User: The target is the flagellar biosynthesis repressor FlbT from Alphaproteobacteria: MHSETQSVAIEPGRTFIINGAVVKIDDNGSSLKLDSTASLLTEDHILTEEQATTPAKRIYLMLLSMHINPGAYRTYYIPFMDRMIEFLRGCEIREVRQGLMTILKCVESGRYSEALEACRALMLFESNILQDGAVAQ

The starting binder is a nanobody, numbered sequentially: QVQLVESGGGLVQPRGSLRLSCAASGFSFDDNLVSWYRQAPGKEREMVSTISSSESYINYSDSVKGRFTISRDNAKNTVYLHMNSLKPEDTAVYYCNAFDLMYNPWGQGTQVTVSS

Co-folded model of the target and the binder:
Amino acid sequence: MHSETQSVAIEPGRTFIINGAVVKIDDNGSSLKLDSTASLLTEDHILTEEQATTPAKRIYLMLLSMHINPGAYRTYYIPFMDRMIEFLRGCEIREVRQGLMTILKCVESGRYSEALEACRALMLFESNILQDGAVAQ
Amino acid sequence: QVQLVESGGGLVQPRGSLRLSCAASGFSFDDNLVSWYRQAPGKEREMVSTISSSESYINYSDSVKGRFTISRDNAKNTVYLHMNSLKPEDTAVYYCNAFDLMYNPWGQGTQVTVSS
């Protein structure tokens, strides 16, 4: 965890560049305009360490870390691959395996936004199974 | 029809070398993790090495690290296991397996025998 954070005043009409994406605050300060190349994650799609209580959620956190901080890719990639392979070796549920393979394909191609989407779908599937107890006979 | 075929096994003297091949038909290795496994008589099948589609991830079991090298040739749809400094303990049937296959049936494998 980094011990410092950055703060930036948000003012109407201001333009920012965040990790290469151009972000403009509208004239009223009520919305953001993004260029067509921008990839957006909203608060609903951000997961904290405390929330990462399942295998799929922990994978999501690793994906999020690699996506947000490209400079940390080497730190997270090998542990991420180790975790994914362990999951694939230990899980026989078809929908889980297909989700994991989709995530891997996306990561190998550098398509992290798509990997995060696939992982959110896996997390939803995981939640439904655990909530219903369908994994246990 | 999806199929993985292992080849290149044989009888070899200690400290010798062999190259095993795993050829895919009916699908492409381009997006697949591929692993080599081996099974000695009376023992459970164990993982030997894994390689990712981009080759950015390569792993070896401790028993073969430094002696075996996994590689892939996507143009030939083939994965290799280069085995050097072979020992009698490496005697086993060697299998390859791709994680993308839902059912992932095991083929006949290829026999490697290192004389004692």

Expert: All structures and binding outcomes here are computed predictions, not measurements.

User: Binder Leu33 in CDR1 touches target Ile85 and Leu104; binder Phe99 in CDR3 touches target Leu88 and Arg89. Would Leu33→Val + Phe99→Ile be a predicted gain or loss?

Expert: A gain, making this the working design. Both smaller side chains touch target Ile85, and Ile99 keeps Leu88. They may let the binder settle better: its Asp31 gains a salt bridge to target Lys105, and its Ser35 and Tyr37 hydrogen-bond to target Arg89.

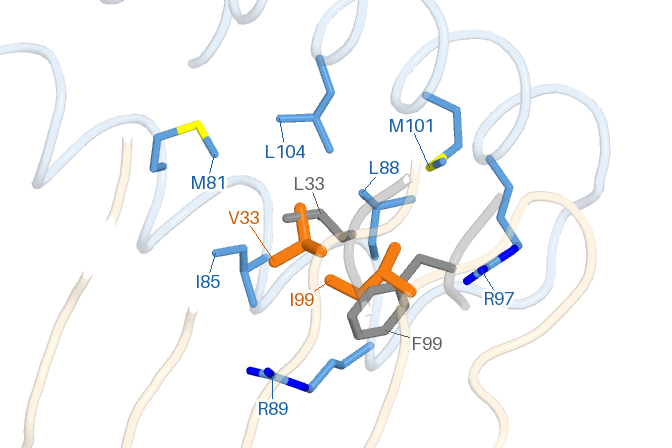
Leu33→Val + Phe99→Ile near target Ile85 and Leu88, with old side chains gray, new ones orange and target residues blue. These views use one predicted model apiece and draw its polar contacts as dashes; the text follows the consensus of the predictions, so the two can differ.

User: Binder Ser35 bonds to target Arg89, while Ile99 meets target Ile85 and Leu88. Is the modelled effect of Ser35→Gly + Ile99→Gln positive, negative or null?

Expert: Strongly negative. No reliable pose emerges. Removing a hydroxyl and making a hydrophobic contact polar could both contribute.

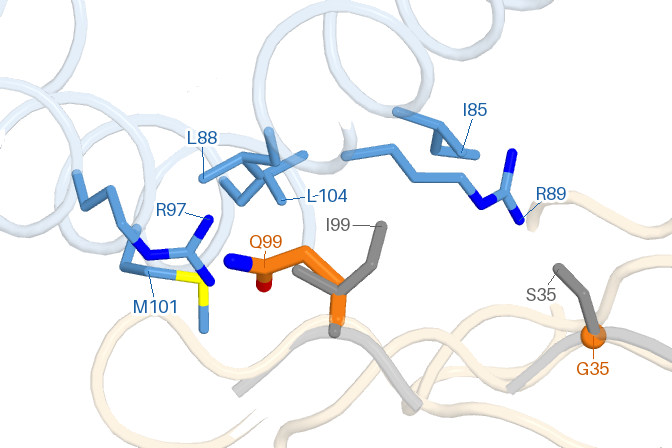
Ser35→Gly + Ile99→Gln overlaid on the earlier pose, near target Ile85, Leu88 and Arg89.

User: In CDR3, Tyr103's backbone bonds to target Arg97; Asn104 bonds to Arg97 and the target backbone at Leu88 and Arg89. How do predictions classify Tyr103→Thr + Asn104→Glu?

Expert: Neutral, so the working design stays. Neither replacement holds a steady contact, but new bonds elsewhere, including binder Thr50 to target Arg89, may compensate.

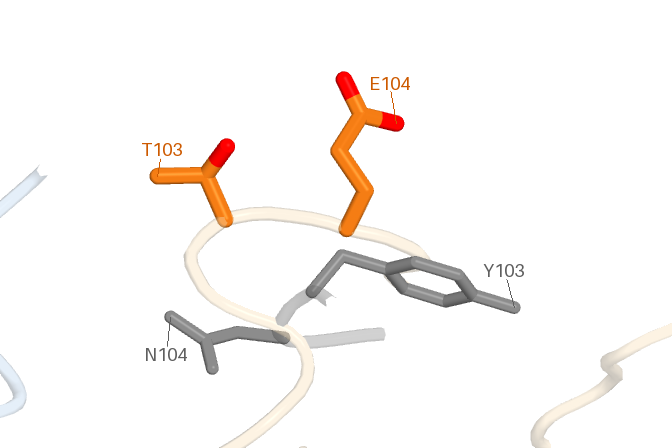
Tyr103→Thr + Asn104→Glu, with the old binder overlaid on the new pose.

User: Binder Asp100 also bonds to target Arg97, through its backbone. Can Asp100→Gly + Asn104→Ser out-bind the working design in the predictions?

Expert: No, it ties. Gly100 keeps the backbone bond, which needs no side chain. Ser104 has no lasting contact, suggesting Asn104's bonds are dispensable.

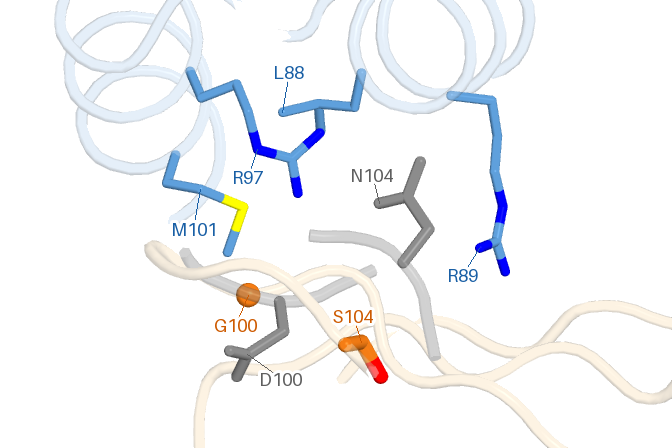
Asp100→Gly + Asn104→Ser near target Arg89 and Arg97.

User: CDR2's Tyr57 lies against target Tyr77, Ile78, Met81 and Ile85 and bonds to Asp82; CDR3's Asn97 bonds to target Arg89. Is Tyr57→Lys + Asn97→Gly expected to help or harm?

Expert: To harm, greatly, leaving no trustworthy pose. Lysine probably cannot replace the ring's broad packing, though losing Asn97's bond may also matter.

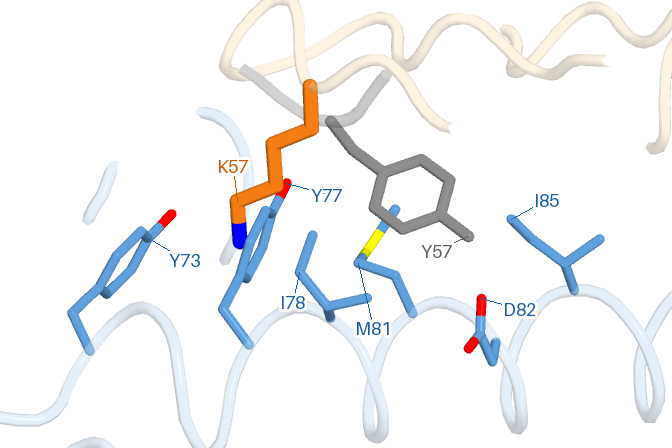
Tyr57→Lys overlaid on the earlier pose, near target Tyr77, Met81 and Asp82.

User: CDR2's Ser56 hydrogen-bonds to target Tyr77, and Asp100's backbone to target Arg97. Does Ser56→Ile + Asp100→Gln give better predicted affinity?

Expert: No, about equal. Ile56 rests against Tyr77, apparently an even trade for the hydrogen bond, and Gln100 preserves the backbone bond.

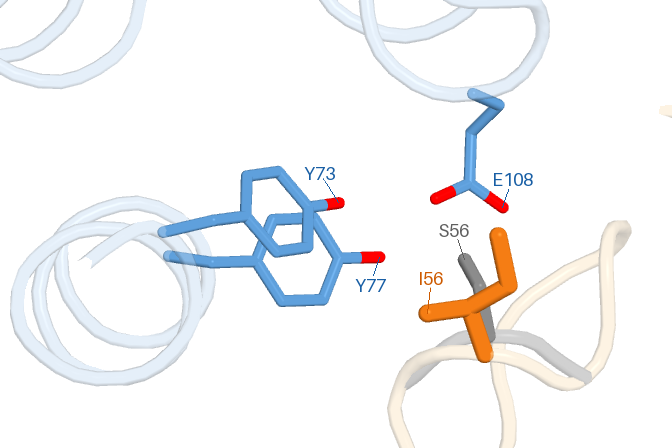
Ser56→Ile beside target Tyr77.

User: Starting from those same contacts, would Ser56→Val + Asp100→Trp be a computed gain or loss?

Expert: Neither. Val56 likewise leans on target Tyr77, and even bulky Trp100 retains the bond to target Arg97, suggesting position 100 works mainly through its backbone.

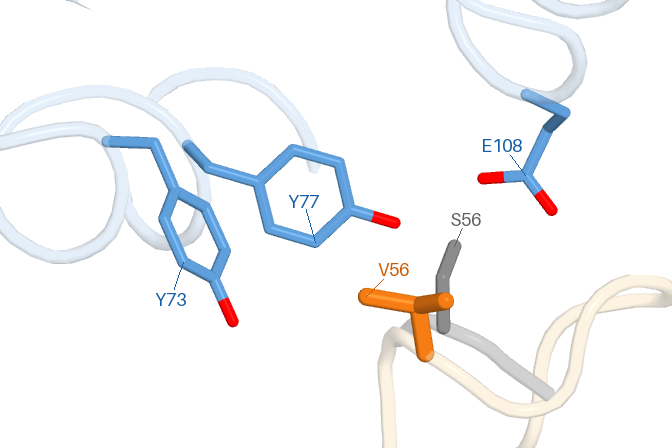
Ser56→Val beside target Tyr77.

User: CDR2's Ser52 and Ser54 both hydrogen-bond to target Glu108. What is the predicted effect of Ser52→Lys + Ser54→Asp?

Expert: Negative. Lys52 forms a salt bridge with Glu108 and touches target Met81 and Leu104, but Asp54 puts negative charge beside Glu108, and binder Asp31 loses target Lys105. Those costs probably outweigh the additions.

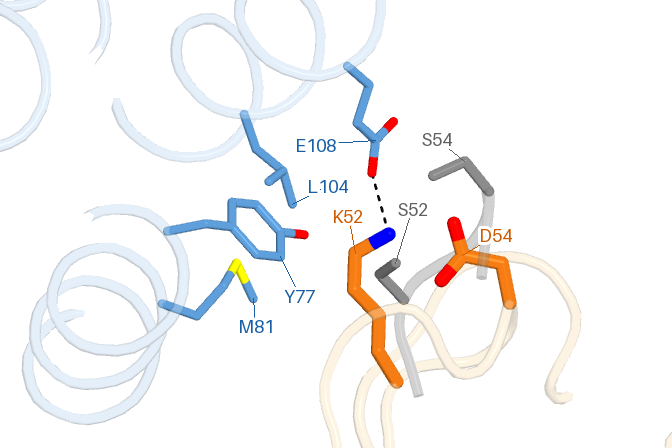
Ser52→Lys + Ser54→Asp near target Met81, Leu104 and Glu108.

User: Binder Ser56 bonds to target Tyr77, and Tyr103's backbone to target Arg97. Classify Ser56→Ile + Tyr103→Gln by modelled affinity.

Expert: Neutral. Ile56 again meets Tyr77, while Gln103 only grazes Arg97. Neither original bond seems essential.

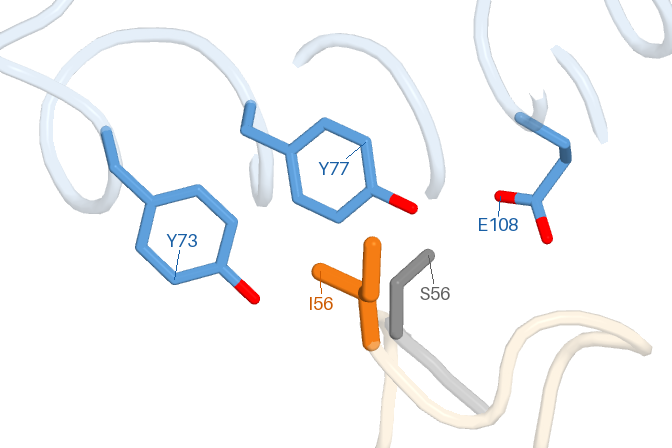
Ser56→Ile near target Tyr73, Tyr77 and Glu108.

User: Binder Val33 touches target Ile85, and Tyr103 has that backbone bond. Is Val33→Asp + Tyr103→Arg predicted to out-bind the working design?

Expert: No, it falls far short, with no dependable pose. Position 103 tolerates other swaps, so a charge against hydrophobic Ile85 is the likelier cause, though it is not isolated.

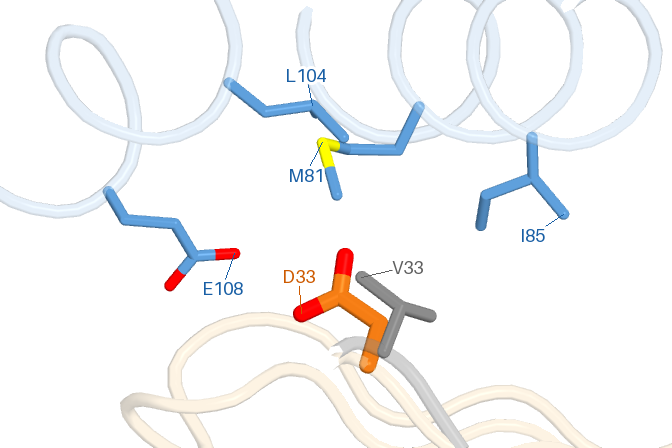
Val33→Asp overlaid on the earlier pose, near target Ile85 and Leu104.

User: Binder Ser52 bonds to target Glu108; CDR3's Leu101 touches target Gln98 and Met101, its backbone bonding to Arg97. Does Ser52→Gly + Leu101→Glu help or harm computed binding?

Expert: Neither, really. Glu101 keeps those contacts and adds a salt bridge to target Lys105. That may offset the bonds to Glu108 lost from binder position 52 and Ser54's backbone.

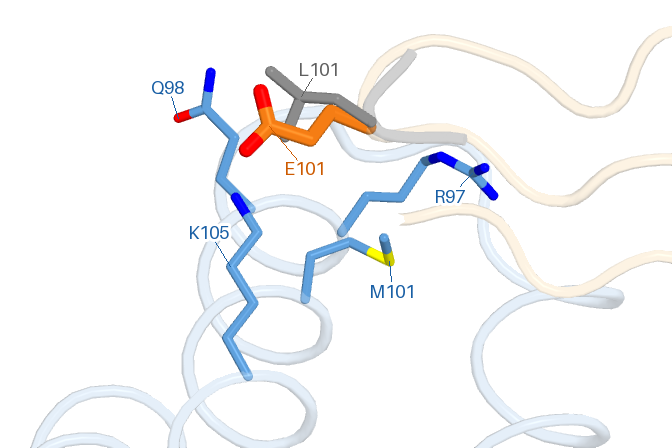
Leu101→Glu near target Gln98, Met101 and Lys105.

User: Returning to the binder serines that bond to target Glu108, does Ser52→Asp + Ser54→Asn improve predicted affinity?

Expert: No, it is poorer. Asp52 bonds to target Tyr77, which binder Ser56 releases, and Asn54 finds no stable partner. Asp52 also sits near Glu108, so repulsion likely replaces hydrogen bonding.

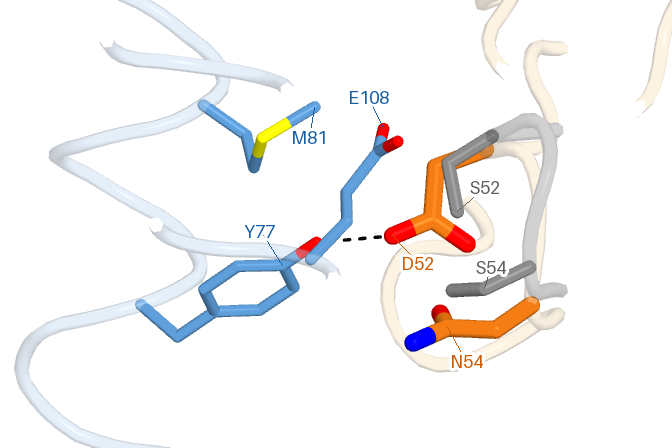
Ser52→Asp + Ser54→Asn near target Tyr77 and Glu108.

User: CDR3's Met102 touches target Arg94, and Asn104 bonds to target Leu88, Arg89 and Arg97. Would Met102→Asp + Asn104→Asp be a modelled gain or loss?

Expert: A gain, and both swaps join the working design. Asp102 forms a salt bridge with Arg94, and Asp104 with Arg97. Matching this basic patch plausibly explains it, though neither swap can be credited alone.

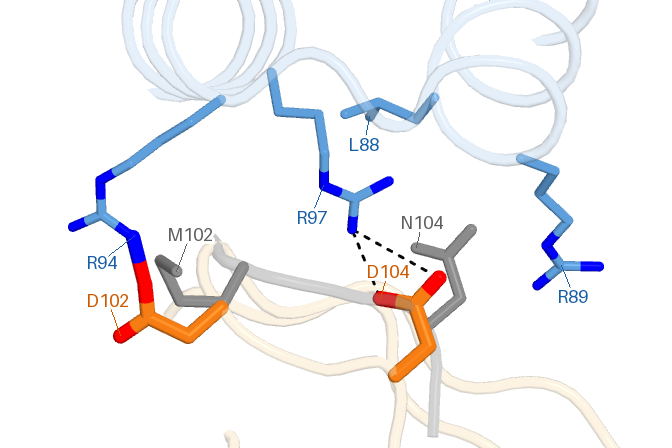
Met102→Asp + Asn104→Asp near target Arg94 and Arg97.

User: Binder Ser56 touches and bonds to target Tyr77, while Tyr103 now lacks a steady contact. What effect is predicted for Ser56→Arg + Tyr103→Gly?

Expert: Positive, so this becomes the working design. Arg56 lies against target Tyr77, forms a salt bridge with Glu108, and bonds to Tyr73 and the backbone of Val107 and Glu108. Gly103 merely brushes target Arg97. Arginine's reach and charge probably supply what isoleucine and valine cannot, although glycine may contribute.

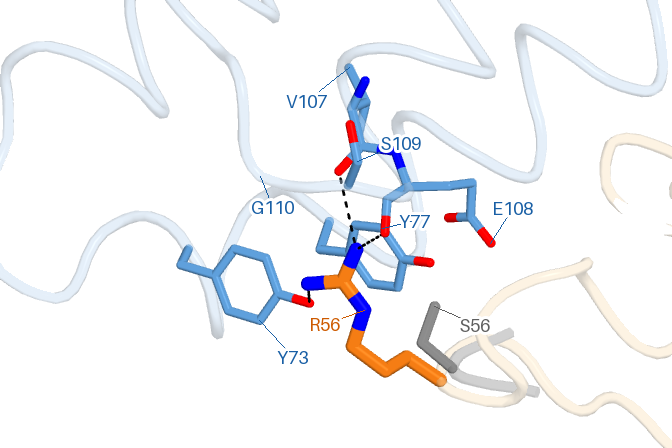
Ser56→Arg among target Tyr73, Tyr77, Val107 and Glu108.

User: CDR1's Asn32 has no regular partner, while binder Ser54 bonds to target Glu108. How do predictions classify Asn32→Asp + Ser54→Gly?

Expert: Affinity-reducing. Asp32 scarcely reaches target Met101, Gly54 hardly meets Glu108, and binder Ser53 loses its bond there too. A loosened hold on Glu108 is the likely cost.

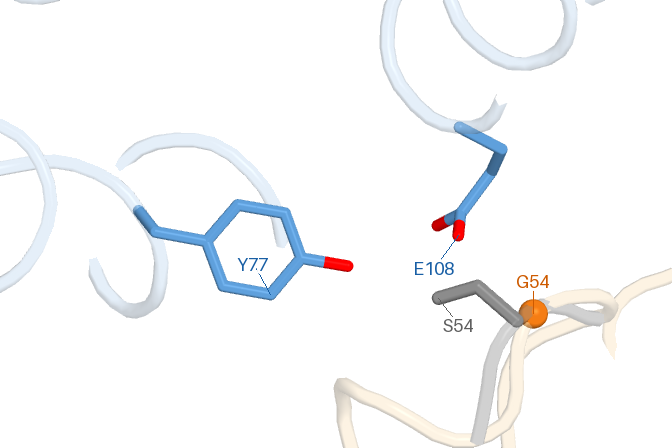
Ser54→Gly near target Tyr77 and Glu108.

User: Binder Asp31 pairs with target Lys105, and Ile99 nestles against target Ile85, Leu88 and Arg89. Is Asp31→Gln + Ile99→Asp expected to out-bind the working design?

Expert: No, it falls short. Asp99 gains a salt bridge to Arg89 and a backbone bond to target Arg97, apparently too little to repay the lost hydrophobic packing and Lys105 pairing.

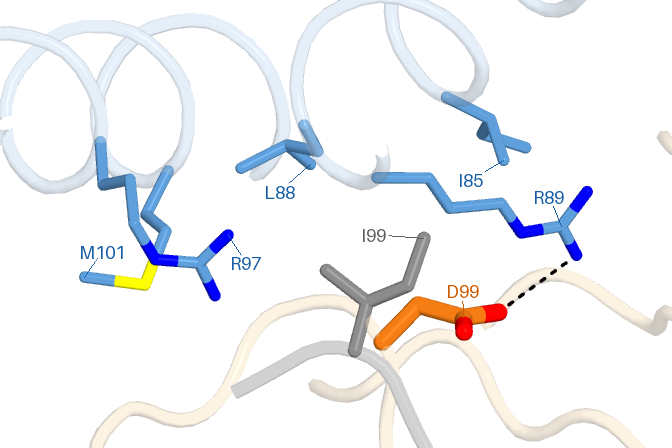
Ile99→Asp near target Ile85, Leu88 and Arg89.

User: Binder Ser35 bonds to target Arg89, and Ser54 to target Glu108. Does Ser35→Leu + Ser54→Arg help or harm modelled binding?

Expert: It harms. Leu35 cannot make serine's bond. Arg54 keeps a backbone bond to Glu108 and reaches target Ser109, but binder Arg56 loses its salt bridge and its packing against target Tyr77. Small polar residues may fit these positions better.

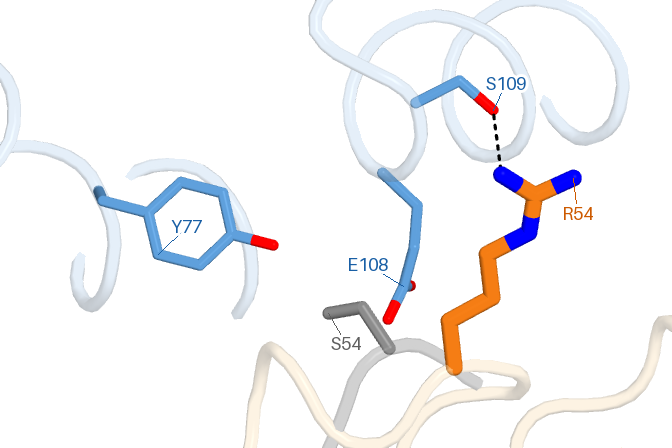
Ser54→Arg near target Glu108 and Ser109.

User: Binder Val33 touches target Ile85, and Leu101 now touches target Arg94, Arg97 and Gln98. Does Val33→Ile + Leu101→Ala give better predicted affinity?

Expert: No, about equal. Ile33 additionally reaches target Met81 and Leu104, while Ala101 keeps only Gln98 and the backbone bond to Arg97. Packing gained and lost may cancel.

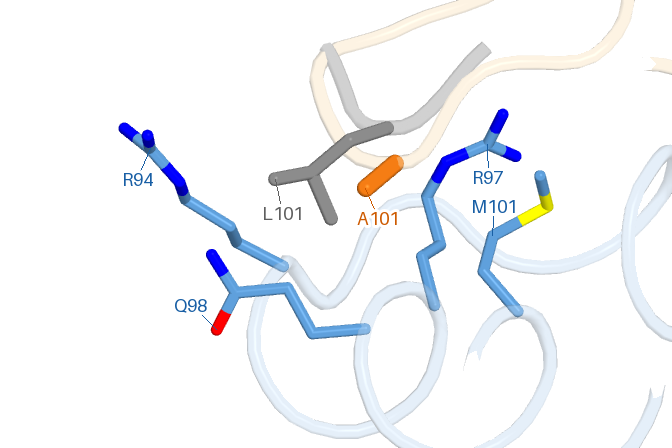
Leu101→Ala near target Arg94, Arg97 and Gln98.

User: Which design is best overall, and what does this target want?

Expert: The best carries Leu33→Val + Ser56→Arg + Phe99→Ile + Met102→Asp + Tyr103→Gly + Asn104→Asp: QVQLVESGGGLVQPRGSLRLSCAASGFSFDDNVVSWYRQAPGKEREMVSTISSSERYINYSDSVKGRFTISRDNAKNTVYLHMNSLKPEDTAVYYCNAIDLDGDPWGQGTQVTVSS

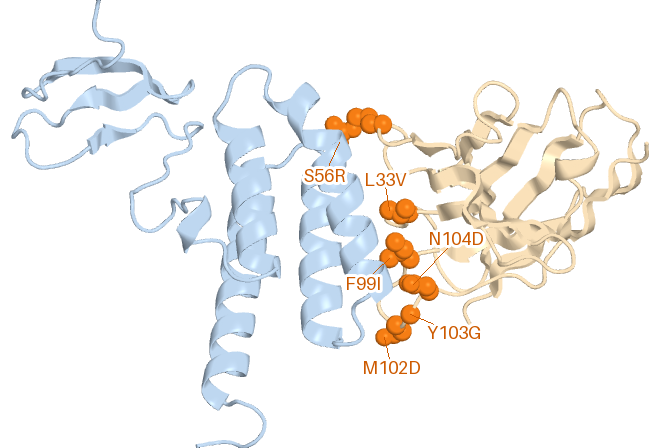
The final complex, with target pale blue, binder pale orange and changed side chains as orange spheres.

It is predicted to bind far better than the start, with moderate confidence in its interface. Because the swaps come in pairs, individual roles remain inferences.

The predictions favor a hydrophobic center, with binder Val33, Ile99 and aromatic Tyr57 around target Ile85. Around it they favor complementary charges: binder Asp31, Asp102 and Asp104 facing target Lys105, Arg94 and Arg97 respectively, and binder Arg56 facing target Glu108. Small hydrogen-bonding side chains suit binder positions 35 and 54, while 100 and 101 tolerate variety and keep their backbone bonds.

They disfavor polar or charged replacements in the hydrophobic center, acidic residues beside target Glu108, and giving up binder Ser35 or Ser54.